# Side-chain swaps in a nanobody against a YdhG-like protein

The target is a YdhG-like domain-containing protein from Burkholderiales.

Target sequence: MVTLDEAIKWGHLVYLSNGPVLLIRAEESRVLFGFWRGQRLREMDPLLKPGGKYEMATKEFREGDEVNAVLSRRLAKEAVRLNKTLGDPTKL

Starting nanobody, numbered sequentially rather than by an antibody scheme: EVQLVESGGGLVQAGESLRLSCAASGSRAVKVPMGWYRQPPGKQREGVAAIILNFLEIYAESVKGRFAISKANAKNTVYLQMNSLRPEDTAVYYCKVLVLKYEYWGQGTQVTVSS

Predicted complex (target, then binder):
Amino acid sequence: MVTLDEAIKWGHLVYLSNGPVLLIRAEESRVLFGFWRGQRLREMDPLLKPGGKYEMATKEFREGDEVNAVLSRRLAKEAVRLNKTLGDPTKL
Amino acid sequence: EVQLVESGGGLVQAGESLRLSCAASGSRAVKVPMGWYRQPPGKQREGVAAIILNFLEIYAESVKGRFAISKANAKNTVYLQMNSLRPEDTAVYYCKVLVLKYEYWGQGTQVTVSS
């Protein structure tokens, strides 16, 4: 999995807790915020768009977009809880 | 283009605290991940902490519980509060913006922790 040092090299960050939890990728005109079990989080945040491998869902932020820190923290906590309960999302 | 200026380093005794600041200027770094790295004497640069979307904090295991990263939302300024400092924390500390395609580092600020 990608460490903090590797994230600098590849231009993205992956948070790990019992497998991958979330991905942050800073691009020139947007920031991508993705969850490996993001499809299960869509009831909390319908703006998460399914796509990619596993149960991934992502959303993007562009200049001018507002970041809901409370919601984002709750999503991350729930994603960590899901990995702890269900195991590594890449091995199911 | 992004410019980063670190400050707040110095000489302290083991057990004391320091607070580092990193001021970011430029057109495109408003909501991107930012982080702190350090280079101990004679060693490779290593990651210390990162803050993502102005709220999500990630730490190296060696500093969890002792260091705290934060960001001033109205400014592109990131802070590293370093508590319970140890001689092993001696290093040049660097701030970095984590933007794809770009290598934006500050000039570094020296932190020296004496026993």

All structures and binding outcomes here are computed predictions, and none has been measured.

## The binder's CDR loops

Trial 1 applies L56R and L100N, and the prediction is that binding should weaken. Both swaps replace a binder leucine with something polar, one in CDR2 and one in CDR3. Losing hydrophobic surface may be the cost, but neither design docks reliably enough to tell. The starting design remains the incumbent.

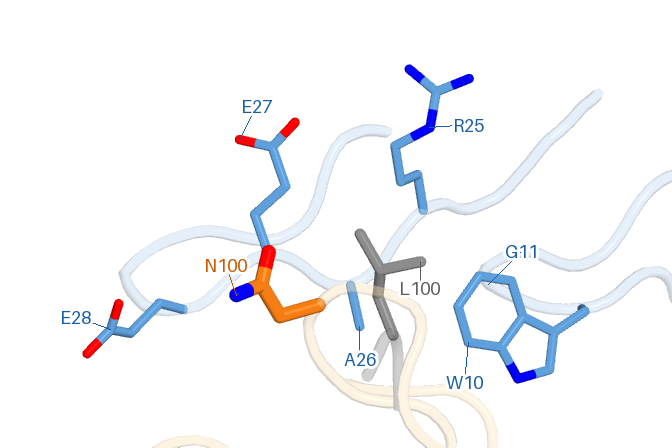
L100N near target Trp10, Gly11 and Arg25 to Glu28, with the old side chain gray, the new one orange and target residues blue. These views use one predicted model apiece and draw its polar contacts as dashes; only those that persist from model to model count as bonds in the text.

In trial 2, N54G with E103S leaves the binder's predicted hold about as it was. CDR2 gives up an amide and CDR3 a negative charge, but the binder's placement stays uncertain, so there are no contacts to compare. Neither swap is kept.

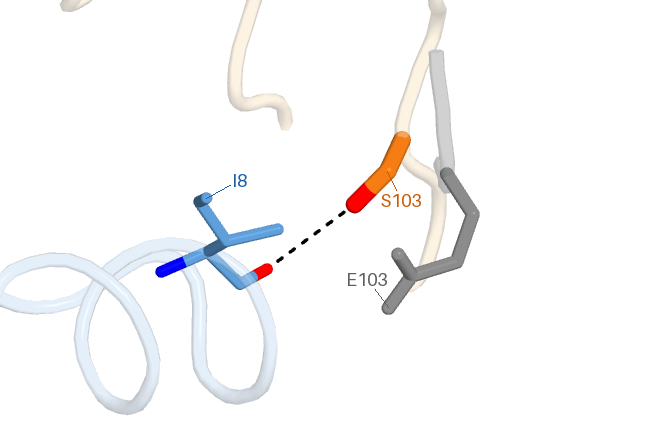
E103S beside target Ile8.

For trial 3, R28H and Y102N, the computed consequence for complex formation is no real difference. This variant can be placed on the target, yet neither its His28 nor its Asn102 makes a consistent contact. The incumbent stays.

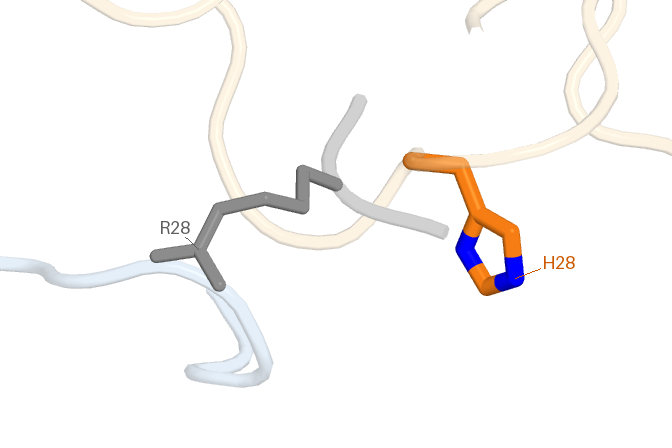
R28H with the old binder laid onto the new pose, and no target residue near enough to draw.

With A50L and L100W in trial 4, binding should persist essentially unchanged in the model. Both swaps add hydrophobic bulk, which generally pays only where there is a matching surface to bury it against. The docking remains unsettled, and both are dropped.

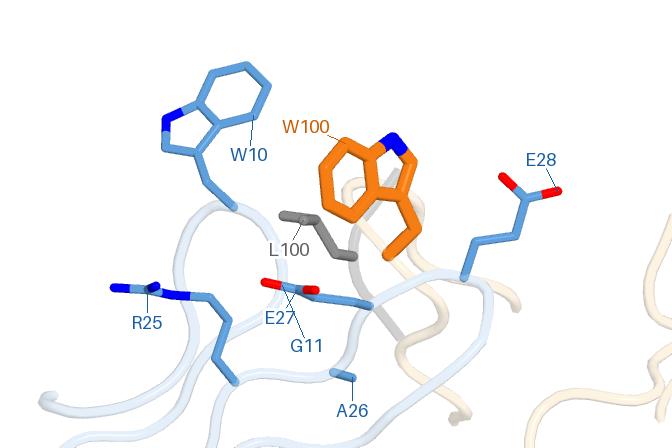
L100W near target Trp10, Gly11 and Arg25 to Glu28.

Trial 5, L53G with L98S, leaves the predicted hold looser than the incumbent's. The binder loses a leucine from each of CDR2 and CDR3, and glycine may also make its loop more mobile. Without a dependable pose, I cannot assign the loss to either swap.

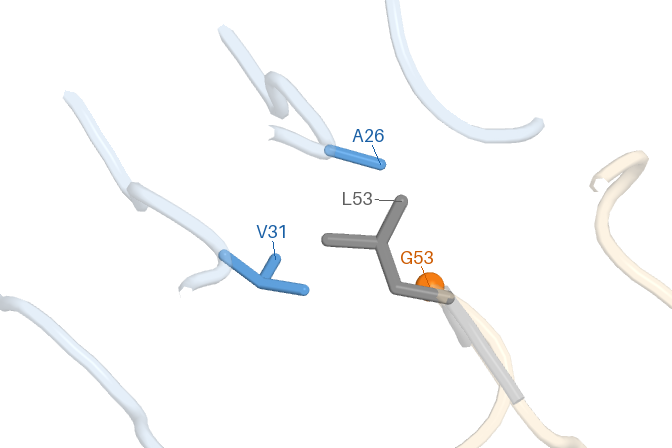
L53G near target Ala26 and Val31, with the old binder laid onto the new pose.

Trial 6 makes L53T and F55V, and the expected result for complex formation is a loss. Two hydrophobic CDR2 side chains become smaller and branched near the backbone. Perhaps this loop needs their reach, although the complex is still too uncertain to show it.

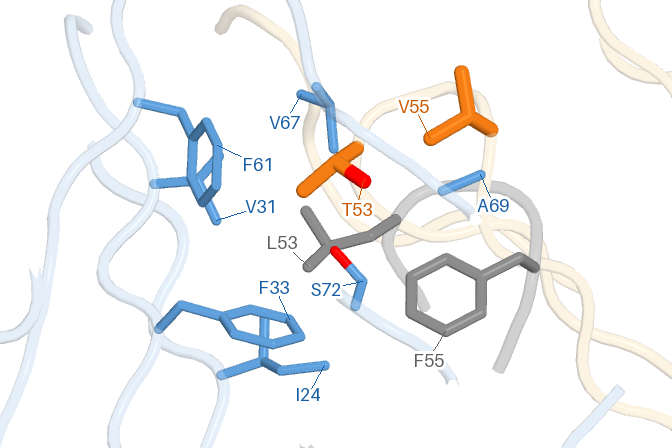
L53T and F55V among target Ile24, Val31, Phe33, Phe61, Val67 and Ala69.

When trial 7 introduces L100M and E103R, predicted binding stays about level. CDR3 keeps a hydrophobic residue at one position and reverses charge at the other, without settling on the target. Neither swap is carried forward.

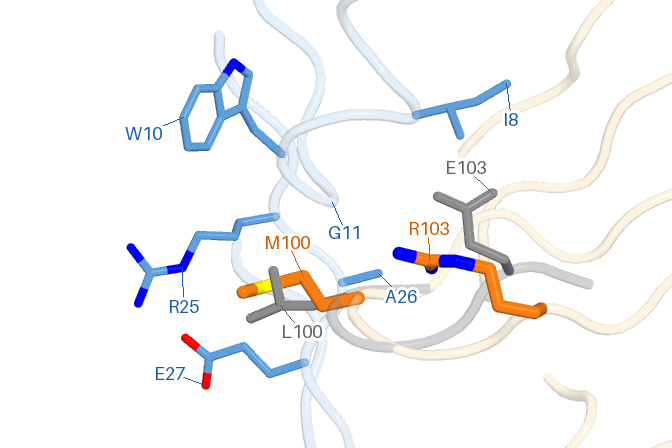
L100M and E103R near target Ile8, Trp10 and Arg25 to Glu27.

In trial 8, F55Y with L56E loosens the modelled hold. Adding a hydroxyl and a carboxylate makes CDR2 more polar, and again there is no trustworthy pose. Both charges tried at binder position 56 have now appeared in losing pairs, which suggests a preference for something nonpolar.

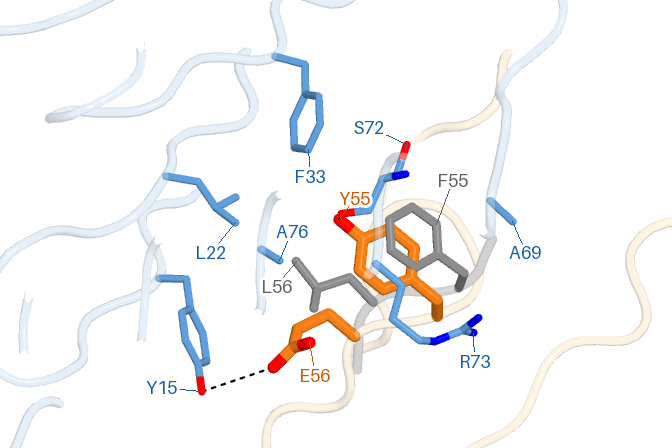
F55Y and L56E near target Tyr15, Leu22, Phe33, Ser72 and Arg73.

Trial 9 brings R28G and P33V into CDR1, and the computed consequence is a large gain. Where the incumbent has no reliable placement, this binder has a defined one. Yet its Gly28 only grazes target Gly64 and Asp65, and its Val33 makes no lasting contact, so direct interactions do not explain the gain. Replacing proline restores a backbone NH and relaxes a conformational restriction, which may let the loops seat, though the glycine could also contribute. Both swaps enter the new incumbent.

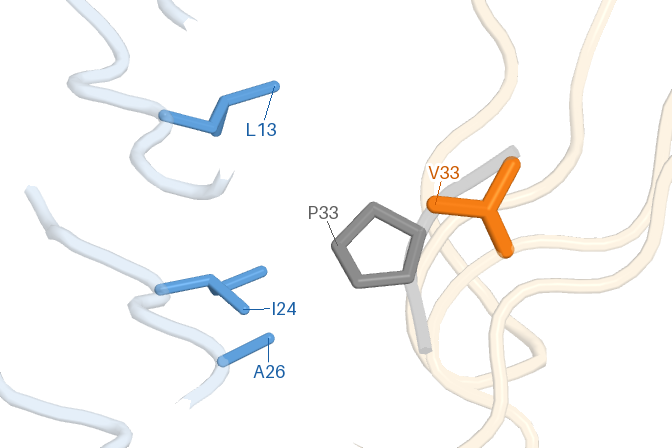
P33V with target Leu13, Ile24 and Ala26.

## The target's Glu63 loop and hydrophobic strands

With A29N and V99I in trial 10, binding is expected to persist much as before. Binder Ala29 rests against target Glu63, whereas Asn29 only brushes it. At binder position 99, neither valine nor isoleucine steadily engages the target, so the extra carbon appears to have nothing to do. The incumbent stays.

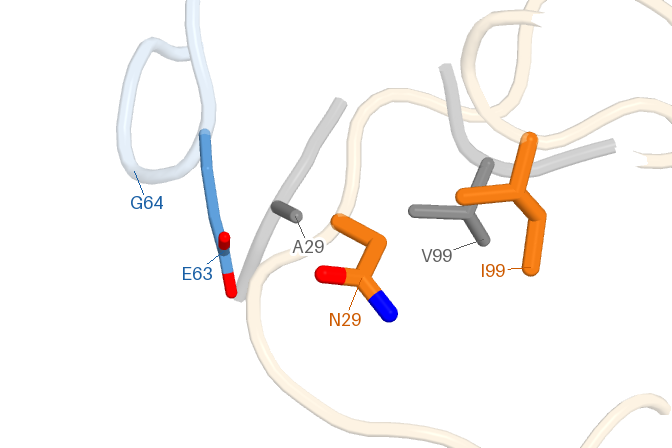
A29N and V99I with target Glu63 and Gly64.

Trial 11, L53W with Y102H, leaves the predicted hold far looser. Binder Leu53 sits against target Ile24, Phe33 and Val67, and tryptophan extends that to Val31 and Phe61. Binder Lys101 also picks up target Ala26, but binder Ile52 loses target Ile24. Position 102 of the binder skims target Glu28 with either ring. I suspect the rigid indole is too bulky for this hydrophobic patch and displaces its neighbours, even as it touches more residues.

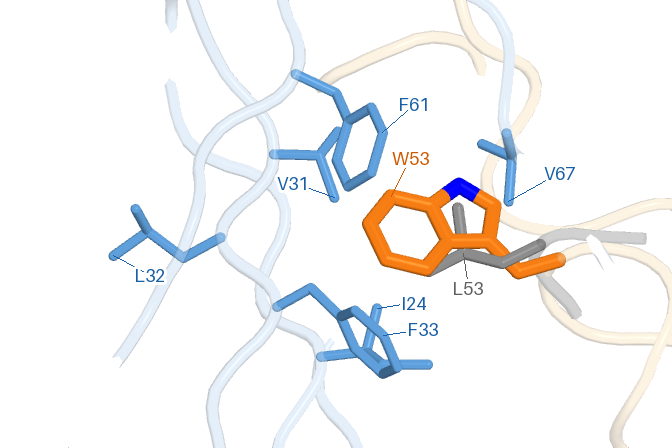
L53W against target Ile24, Val31, Phe33, Phe61 and Val67.

Trial 12 pairs G28R with A29N, giving a predicted gain in complex formation. Where binder Gly28 made only glancing contact, Arg28 forms a backbone-to-backbone hydrogen bond with target Gly64. Binder Asn29 lies against target Glu63, as alanine did. Further off, binder Ala50 now meets target Ile8, and binder Lys96 hydrogen-bonds to that residue's backbone, suggesting a better overall seating.

Both swaps are kept. A29N brought no gain in trial 10, so the arginine or the combination may be responsible. Since Arg28 is the starting residue, its return also points toward P33V as the useful part of trial 9.

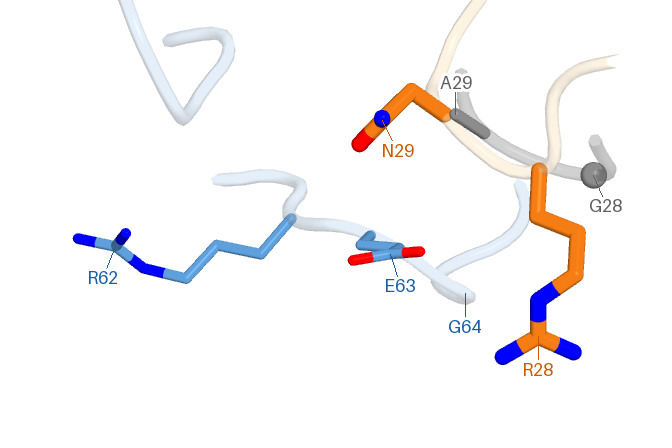
G28R and A29N beside target Arg62, Glu63 and Gly64.

When trial 13 applies A50S and L53W, modelled binding weakens sharply. Binder Ser50 loses alanine's contact with target Ile8, while binder Trp53 again adds target Val31 and Phe61. Elsewhere, binder Val32 leaves target Ala26, binder Ile52 leaves target Ile24, and the backbone of binder Gly47 loses its hydrogen bond to target Asp5. Two large losses now share the tryptophan, which strengthens the case against it without isolating it.

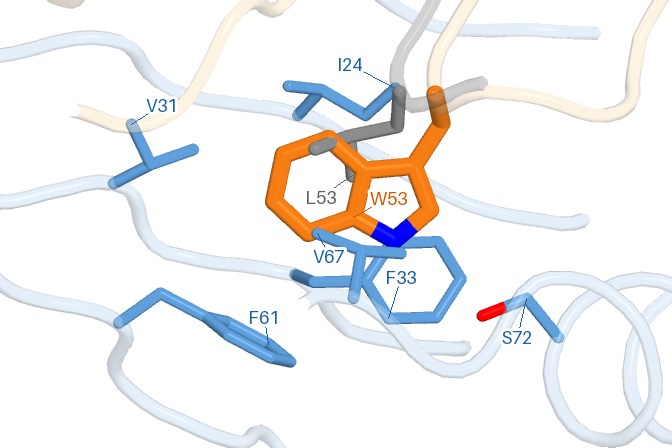
L53W among target Ile24, Val31, Phe33, Phe61, Val67 and Ser72.

## The target's Glu28 and Glu63 loops

In trial 14, V33L with L100F leaves the expected hold about where it was. Binder residue 33, which now reaches target Ile8, does so as either valine or leucine. Binder Leu100 lies along target Glu28, Ser29 and Arg30, and phenylalanine adds Val31 and Arg62. Meanwhile, binder Arg28 loses its bond to target Gly64, and binder Ala50 parts from target Ile8. These changes may simply cancel, and neither swap is kept.

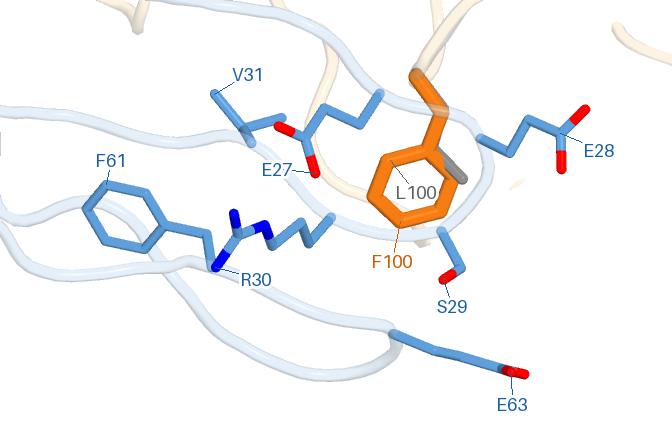
L100F beside target Glu27 to Val31, Phe61 and Glu63.

For trial 15, L100Y and K101Y, the computed effect on complex formation is a loss. Binder Tyr100 keeps leucine's contacts, adds target Val31 and hydrogen-bonds to the backbone of target Glu63. Binder Leu53 also gains target Val31, but the bond from binder Arg28 to target Gly64 goes. Binder Tyr101 lies against target Glu27 and Glu28 as lysine did, without the complementary positive charge. Since trial 14 tolerated a ring at position 100 and the same broken bond, the missing charge is a plausible cause.

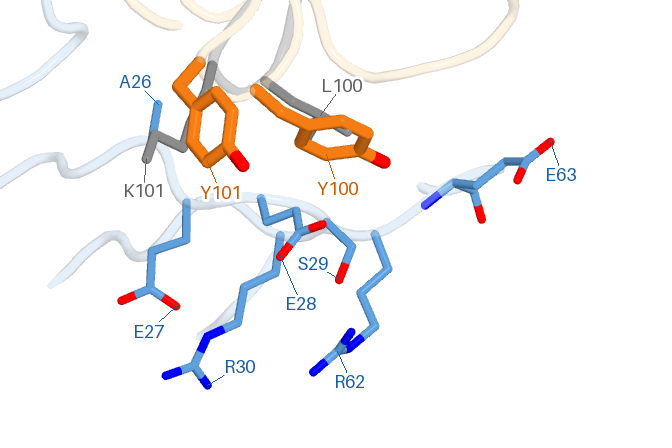
L100Y and K101Y near target Ala26 to Arg30, Arg62 and Glu63.

With R28Y and N29H in trial 16, binding is predicted to weaken. Binder Tyr28 lacks arginine's backbone bond and only brushes target Glu63 and Gly64, while binder His29 keeps the contact with Glu63. Two rings may fit this loop less well, and losing a positive charge near acidic target residues could also matter. The incumbent stays.

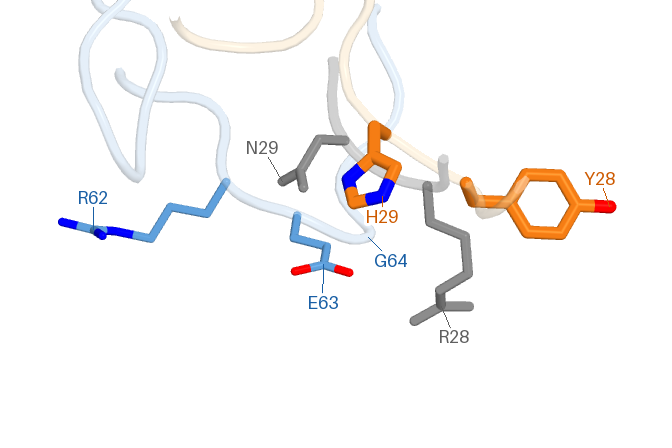
R28Y and N29H beside target Arg62, Glu63 and Gly64.

## The hydrophobic patch around target Phe33

Trial 17, L53M with Y59M, leaves the predicted hold tighter. Binder Met53 keeps leucine's contacts with target Ile24, Phe33 and Val67 and adds Val31 and Phe61. Tryptophan reached these same residues, so the difference probably lies in shape: a slender, flexible methionine can adapt where an indole cannot.

Binder Tyr59 only grazed target Leu4, and Met59 has no stable contact. Target Asp5 trades its hydrogen bond with binder Gly47 for one with binder Tyr37, while binder Ala50 and Ile52 lose target Ile8 and Ile24, respectively. Met53 looks the likelier contributor, but an indirect effect of Y59M cannot be excluded. Both are carried forward.

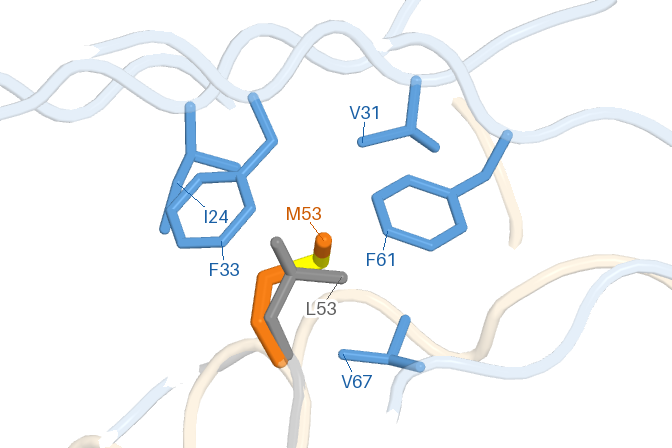
L53M against target Ile24, Val31, Phe33, Phe61 and Val67.

Trial 18 makes V33P and M53L, and the modelled consequence is a large loss. In the incumbent, binder Val33 touches target Ile8 and binder Met53 occupies the hydrophobic patch. With both reverted, the binder no longer docks convincingly. Leu53 was compatible with a defined complex in earlier incumbents, so I suspect the proline, in line with trial 9.

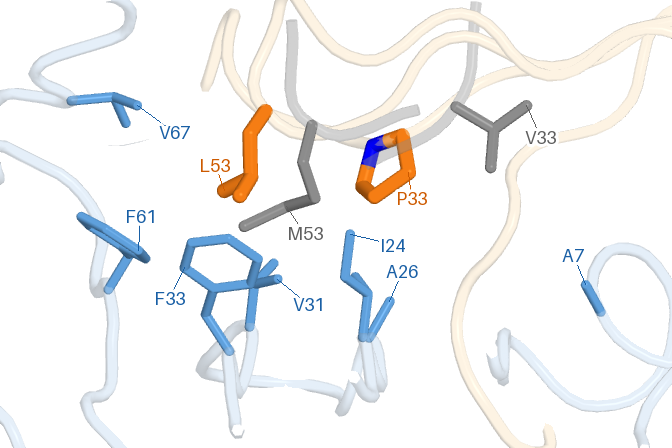
V33P and M53L with target Ala7, Ile24, Ala26, Val31, Phe33, Phe61 and Val67.

## The interface as a whole

The best design comes from trial 17. It differs from the start by A29N, P33V, L53M and Y59M, and is predicted to bind far better, with a confidently modelled interface.

Final sequence: EVQLVESGGGLVQAGESLRLSCAASGSRNVKVVMGWYRQPPGKQREGVAAIIMNFLEIMAESVKGRFAISKANAKNTVYLQMNSLRPEDTAVYYCKVLVLKYEYWGQGTQVTVSS

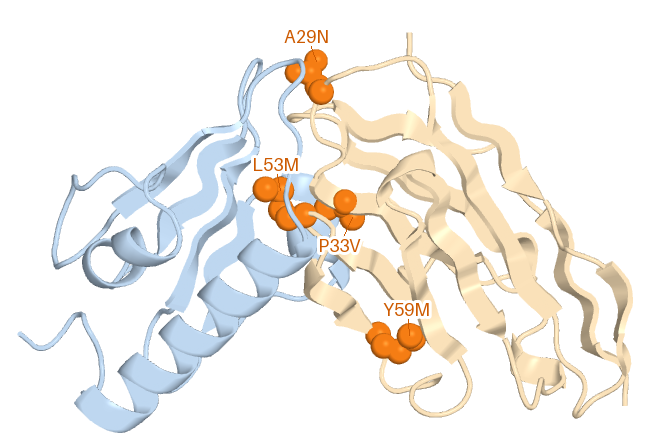
The whole final complex, with the target pale blue, the binder pale orange and side chains that differ from the start as orange spheres.

The predictions favor a binder that covers the target's hydrophobic strands with well-fitting nonpolar side chains. Binder Met53 is central, and binder Val30 joins it against target Val31, Phe61 and Val67. Binder Phe55 spans target Phe33 and the helix from Ala69 to Ala76, while binder Leu56 covers target Leu13 and Tyr15. At binder position 33, valine or leucine suits target Ile8, and binder Ala50 and Ile58 meet target Leu4 nearby.

Around that core, the predictions favor polar partners. Binder Arg28, Asn29 and Asn54 hydrogen-bond to the target backbone at Gly64, Glu63 and Val67, respectively, and framework Tyr37 bonds to target Asp5. In CDR3, leucine or phenylalanine at position 100 lies along the target's Glu28 loop. Binder Lys101 makes a backbone bond with target Glu27 and places a positive charge beside two glutamates.

The designs predicted to fare worst carry tryptophan at binder position 53 or bring back proline at 33. Smaller or more polar residues at 53 and 55, charges at 56, rings at both 28 and 29, and tyrosines at both 100 and 101 also look best avoided. Each of these preferences is inferred from paired swaps, and together they suggest that how a side chain fits matters more than how much of the target it touches.